# Shaping a minibinder for a GyrI-like protein

The target is a GyrI-like domain-containing protein from Alphaproteobacteria.

Target sequence: MRRVGRPTFATGNDFVKYDIKVQEHAARPALVIKGKIKIEQAGDAIGGNIGAVGGYLEKAGVPPAGAPFTRTYQFADGVLDCESGFPLAQPVKSQGKFVATELPKATVATTVHVGDQASSEKAYEALHAWMAANGKQPAGAPWEVYVADDRMEIYFPIR

Starting binder sequence: MSEESKKALEIVEEALKIFDDERRSKKEIVDVLKDFFKYLLIFVPNKELRKLISKMHKSSQGYKDDDEESFEEIKEALIALKESIKSQ

Computed backbone of the complex, before any changes:
């Protein structure tokens, strides 16, 4: 039995550890609001869009099939190109600003970030380092699932 | 100046403009900086540029609510990094 508290060399230094897993993600229907959001407004806009999709689904009698998410396609010139909403058990039709979409069928690298959502950059640093070490590359826009106020799942398509 | 340094300079200059928004509280400005650096780190493929962005992001994590000194320290750290990049 190994002694408790005997770390490997370099363990506990400046590194934050993320458990990174590879999964085969199935396609999932979703309903979102799409946005090109100035970064200064991102938190309020994303939260507002999630709330609006949630309220629409409630009035329509359609329960979400999981926690709310944001999928981010691009960040350039201070503008975030993203969509936020809820996964669904069955597809629905688009209605006005509420857009029917699909989280993709894909091989994903996934991890969990605990703490302030704005500090999740460490999770993305870990994902990028893991991809380089394992000969993998980004293969699509990642998405973040807000499972609790201080807990976020990240799904990053890879090839 | 390398392409990575030119891009890093653009990034730090854009970050410093976030401090100019007098409509936002200090906490709101710092929260925007954290998001700004996070979303850059998702999409920047270059390892050396990611290191520079991570250094900028770490500076923003020292903020204490309603503490003028910690707020100004973030701004001063970004200005110092900008001048360091320019001296390359």
């Amino acid at each position: 039995m190994r002694r408790v508290g005997r770390p490997t060399f370099a363990t506990g230094n400046d590194f934050v550890k993320y458990d990174i897993k590879v999964q085969e993600h199935a396609a999932r229907p979703a309903l979102v609001i799409k946005g090109k959001i100035k970064i200064e407004q991102a938190g309020d806009a994303i939260g507002g869009n999630i709330g609006a999709v949630g309220g629409y689904l409630e009035k329509a009698g359609v329960p979400p099939a999981g926690a709310p998410f944001t999928r981010t396609y691009q960040f350039a010139d201070g503008v975030l190109d993203c969509e936020s909403g809820f996964p669904l058990a069955q597809p629905v039709k688009s209605q006005g600003k509420f857009v029917a979409t699909e989280l993709p069928k894909a091989t994903v690298a996934t991890t969990v970030h605990v703490g302030d959502q704005a500090s999740s950059e460490k999770a993305y640093e870990a994902l990028h380092a893991w991809m380089a070490a394992n000969g993998k590359q980004p293969a699509g826009a990642p998405w973040e699932v807000y499972v609790a106020d201080d807990r976020m799942e990240i799904y990053f398509p890879i090839r | 100046m390398s392409e990575e340094s030119k891009k890093a300079l653009e990034i730090v200059e854009e970050a410093l403009k976030i401090f100019d928004d007098e409509r936002r509280s200090k906490k709101e400005i710092v929260d925007v900086l954290k998001d700004f650096f996070k979303y850059l780190l998702i999409f920047v493929p270059n390892k050396e540029l990611r290191k520079l962005i991570s250094k900028m992001h770490k500076s923003s994590q020292g903020y204490k609510d309603d503490d003028e000194e910690s707020f100004e320290e973030i701004k001063e750290a970004l200005i110092a990094l900008k001048e360091s990049i320019k001296s390359q």

All structures and outcomes here are computed predictions, not measurements from an assay.

## Binder helices 1 and 2

The first mutant, E28K, reverses the charge of a helix 2 residue with no stable target contact. Compared with the parent, meaning the best design so far, it shows a large loss of predicted affinity. K28 finds no partner either, but the binder shifts and its E14 loses a hydrogen bond to the backbone of target G78. Local contacts do not explain the loss.

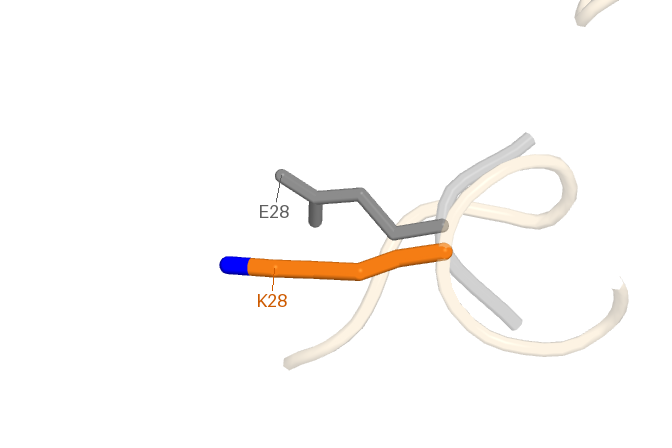
E28K, with the old binder overlaid on the new pose, the old side chain gray and the new orange; target residues, blue in other close-ups, are too distant to appear. Only one of the repeated predictions is pictured each time, with dashes for its possible hydrogen bonds; only those that persist from model to model count as bonds in the text.

I18F enlarges a helix 1 residue that also lacks a stable contact. Given this replacement, the binder is expected to bind worse. F18 reaches target E40, while binder E14 and I42 lose hydrogen bonds to the target, suggesting that the ring disturbs the fit elsewhere.

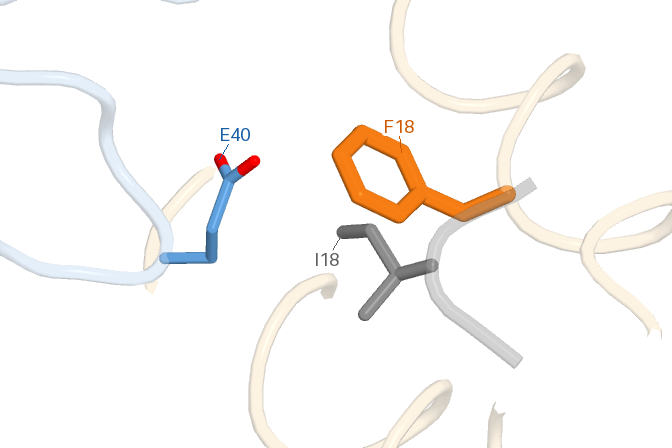
I18F beside target E40.

Y39V replaces a helix 2 tyrosine nestled among target I39, T72, F75 and L80. In predicted binding, this mutant falls far below the parent. Valine retains only F75, and the binder moves. The short side chain probably cannot span this largely hydrophobic patch.

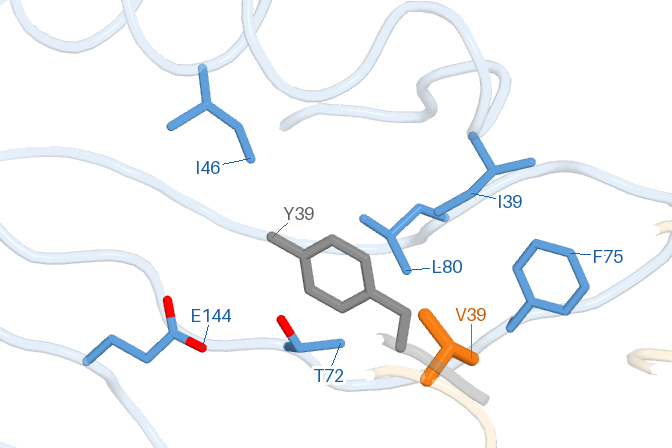
Y39V with target I39, I46, T72, F75, L80 and E144.

F36W enlarges a nearby ring that rests against target I39 and F75. Predicted affinity is diminished. W36 keeps both partners and adds target G78, but the pose changes and binder R24 and V32 no longer pack against target E40. The indole may be too bulky.

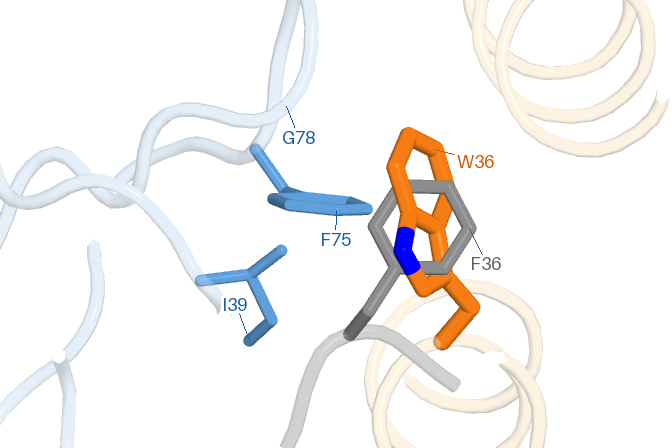
F36W with target I39, F75 and G78.

K7V replaces a helix 1 lysine that has no lasting target contact. The mutant is predicted to enhance affinity and becomes the parent. V7 only grazes target F75, but the binder resettles, bringing its E10 against F75 and its I11 against target I39 and F75. The benefit probably comes indirectly, through this closer engagement of helix 1.

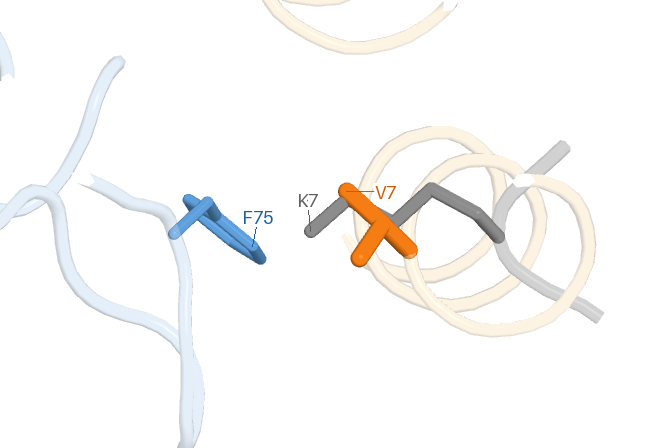
K7V near target F75, with the old binder overlaid on the new pose.

F36L removes the ring that now lies against target I39 and E40. It is a large loss for predicted binding. L36 touches target I39 and F75, while binder E10 loses F75 and binder I11 loses I39. Since tryptophan also fares poorly, the site seems to prefer the size and shape of phenylalanine.

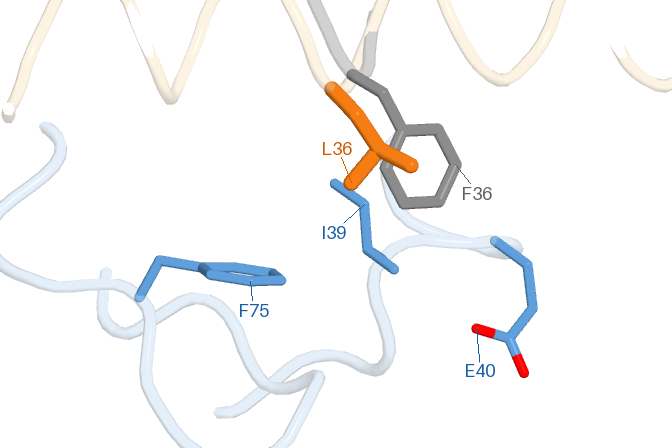
F36L with target I39, E40 and F75.

## Binder helix 3 and the interface margins

S54G + Q61H changes two helix 3 residues: S54 hydrogen-bonds to target E125, and Q61 brushes target D14 and K122. Relative to the parent, predicted affinity is about unchanged, and the pair is not kept. G54 scarcely reaches E125, whereas H61 meets target S119 and K122 and hydrogen-bonds to target E121. The effects may cancel, or both may be small.

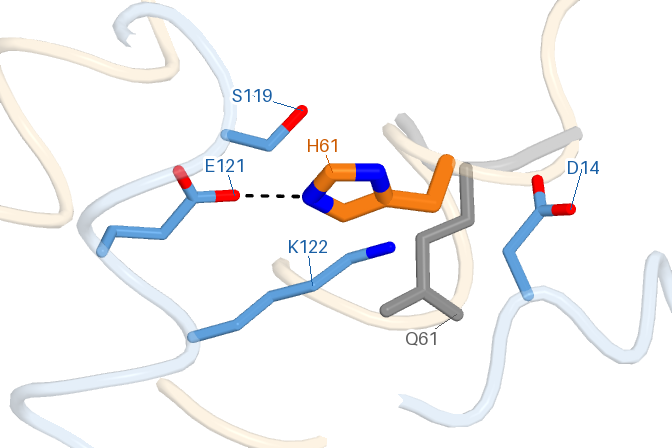
Q61H with target D14, S119, E121 and K122.

E10R + H57Q alters binder E10, which leans on target F75, and binder H57, which lies against target E121 and K122. With both replacements, the binder is predicted to bind worse. R10 has no stable partner, Q57 keeps only E121, and binder I11 and I18 lose their packing as the pose shifts. A loosened helix 1 is a plausible cause, but neither replacement is tested alone.

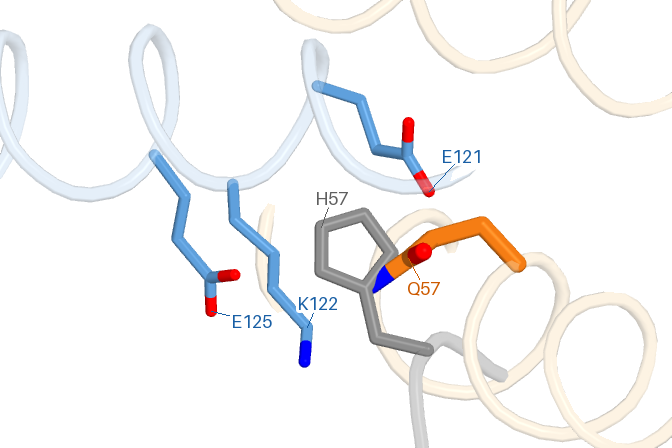
H57Q with target E121, K122 and E125.

R24Y puts an aromatic ring at a loop position that lightly touches target E40. The mutant roughly matches the parent in predicted binding and is set aside. Y24 makes the same glancing contact, suggesting that the positive charge contributes little in this pose.

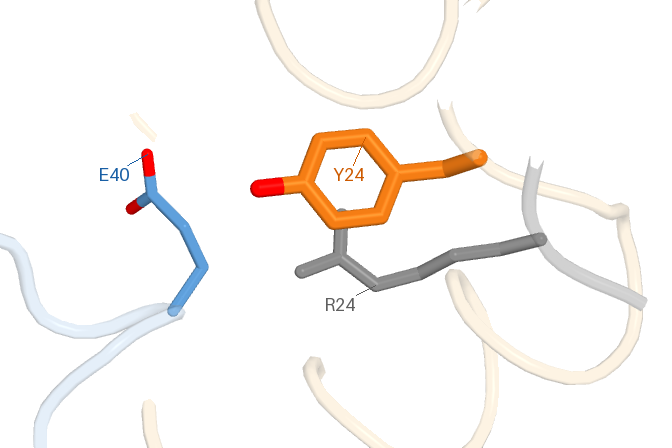
R24Y beside target E40.

Q61R adds a positive charge where glutamine skims target D14 and K122. Predicted affinity is retained, and the parent stays. R61 forms a salt bridge with target E125, while binder P45 loses contact with target H128. A peripheral ion pair may offer little because water competes for both charges.

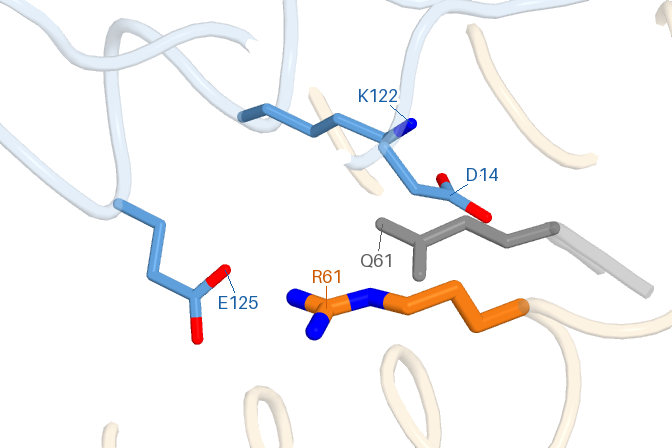
Q61R with target D14, K122 and E125.

H57M replaces the histidine lying against target E121 and K122. It is predicted to be affinity-enhancing and is carried forward. M57 touches only E121, and across the interface binder R24 settles against target E40. A flexible side chain may let the binder seat better, though the contacts offer no clear explanation.

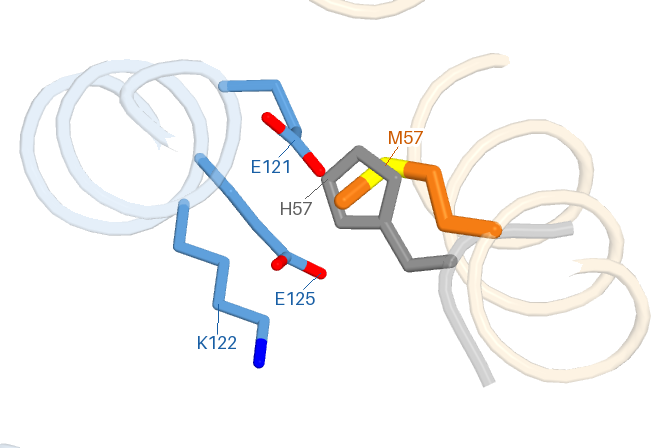
H57M with target E121, K122 and E125.

A80E adds a negative charge to binder helix 4, where alanine has no stable target contact. The replacement is predicted to be binding-neutral and is not kept. E80 also lacks a partner, which probably explains the indifference.

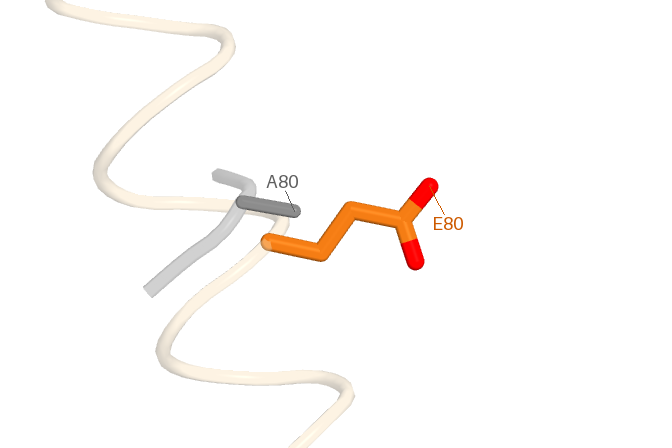
A80E, with no target residue near enough to be drawn.

## The target surfaces around I39 and A118

Y39E puts a carboxylate in place of the ring contacting target I39, T72 and L80. Compared with the parent, the mutant shows a steep drop in predicted affinity. E39 touches target F75 and L80, but the binder shifts and several helix 1 contacts disappear. As with valine, losing the large ring probably leaves the patch poorly covered, and burying a charge may add to the cost.

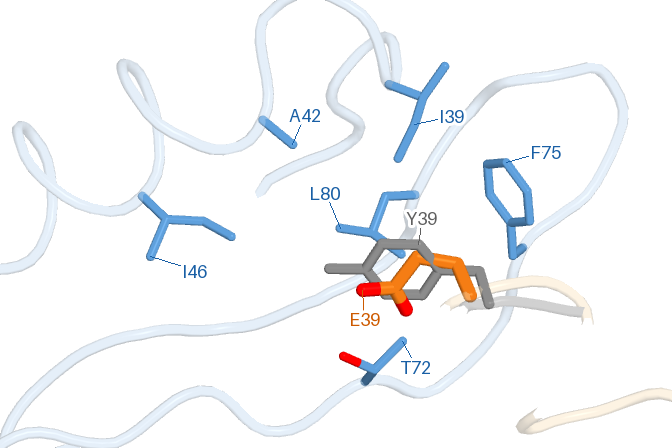
Y39E with target I39, A42, I46, T72, F75 and L80.

I18F + R24F replaces two residues that both now rest on target E40. A binder given this pair is expected to bind much worse. Both rings still contact E40, and F18 also reaches target I39, but binder F36 loses E40. Crowding is plausible and fits the earlier I18F result, although the share due to R24F is unknown.

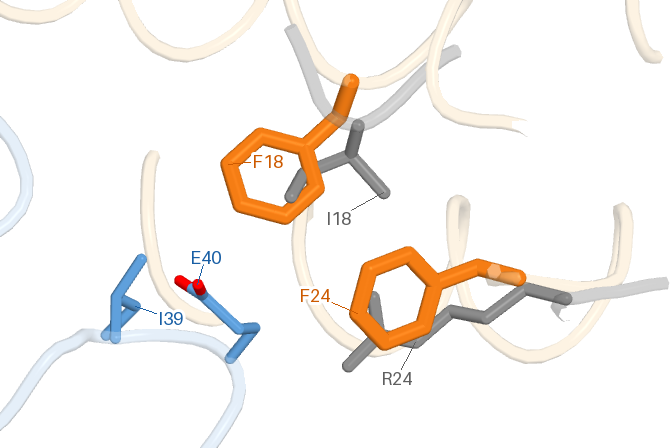
I18F + R24F with target I39 and E40.

D35L + M57S changes binder D35, which just reaches target I39, and binder M57, which contacts target E121. The mutant outperforms the parent in predicted binding and takes its place. L35 packs against target A118, S57 hydrogen-bonds to E121, and binder R50 gains a salt bridge with target E125. Leucine plausibly suits the nonpolar alanine and a hydroxyl suits the carboxylate, but neither replacement can be credited separately.

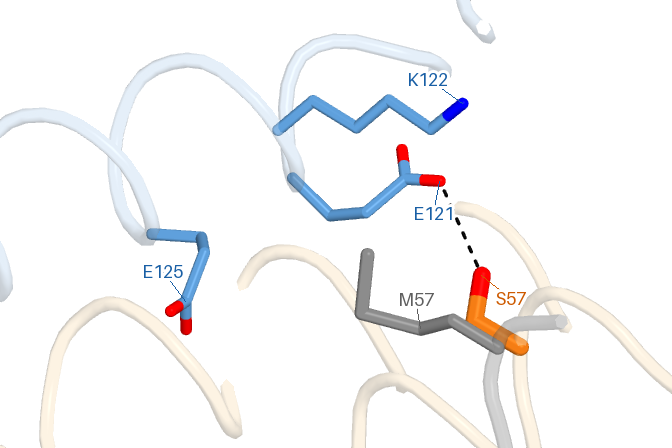
M57S with target E121, K122 and E125.

F36M substitutes a flexible chain for the ring against target I39 and E40. Predicted affinity is greatly diminished. M36 contacts target F75 instead, and binder E10 and I11 lose their packing there. Taken with leucine and tryptophan, this suggests that a phenyl ring best supports the joint fit of helices 1 and 2.

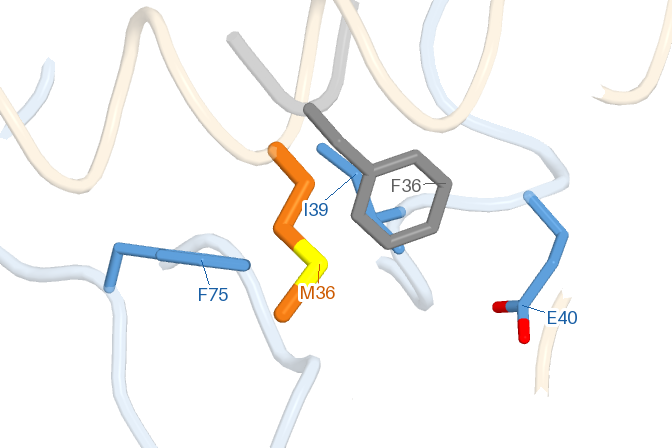
F36M with target I39, E40 and F75.

E14I replaces a glutamate that forms a salt bridge with target K38 and lies against target F75 and G78. The replacement is a major loss for predicted binding. I14 trades these partners for target I39, and binder R24, L35 and I42 each lose an interaction. One nonpolar contact apparently cannot make up for the charge and reach of glutamate.

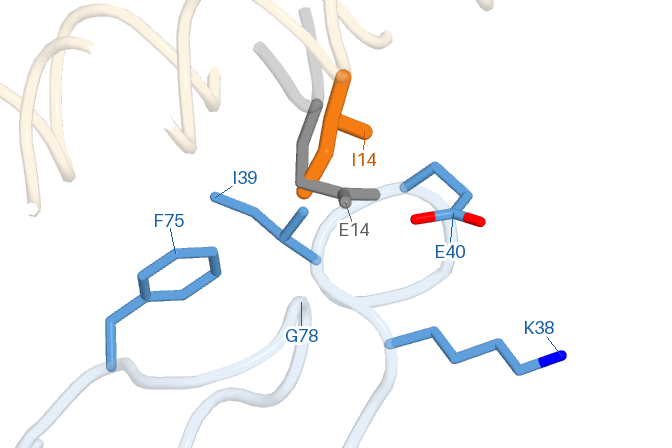
E14I with target K38, I39, E40, F75 and G78.

## The interface as a whole

The best design carries K7V + D35L + H57S relative to the start, with position 57 passing through methionine on the way. It is predicted to bind far better than the starting binder, and its interface is modelled with confidence.

Final binder sequence: MSEESKVALEIVEEALKIFDDERRSKKEIVDVLKLFFKYLLIFVPNKELRKLISKMSKSSQGYKDDDEESFEEIKEALIALKESIKSQ

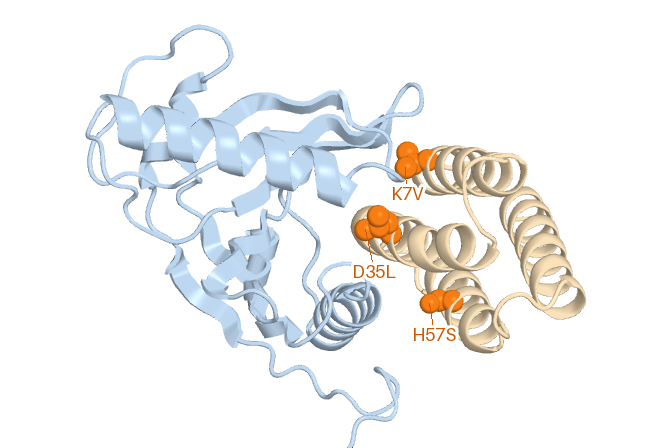
The final complex, with the target pale blue, the binder pale orange and the side chains that differ from the start shown as orange spheres.

The predictions favor a binder that covers target I39, T72, F75 and L80 with closely fitted aromatic rings. Binder F36, Y39 and F43 supply them from helix 2, although F43 is never varied. Helix 1 adds packing through E10, I11 and I18, apparently helped by valine at position 7, and its E14 provides an acidic partner for target K38.

Across the interface, the favored design combines nonpolar L35 against target A118 with small, polar S57 against target E121, replacements supported only as a pair. Binder K38 and R50 offer positive charges to target E144 and E125, respectively, and the backbones of binder L41 and I42 hydrogen-bond to target H128. These four binder positions are likewise untested.

The predictions disfavor tryptophan, leucine or methionine at binder position 36, a small or acidic residue at 39, phenylalanine at 18, isoleucine at 14 and lysine at 28, as well as E10R + H57Q. The single replacements at binder positions 24, 61 and 80 make little difference. Overall, the predictions favor preserving the aromatic core and the E14 salt bridge while adjusting the residues around them.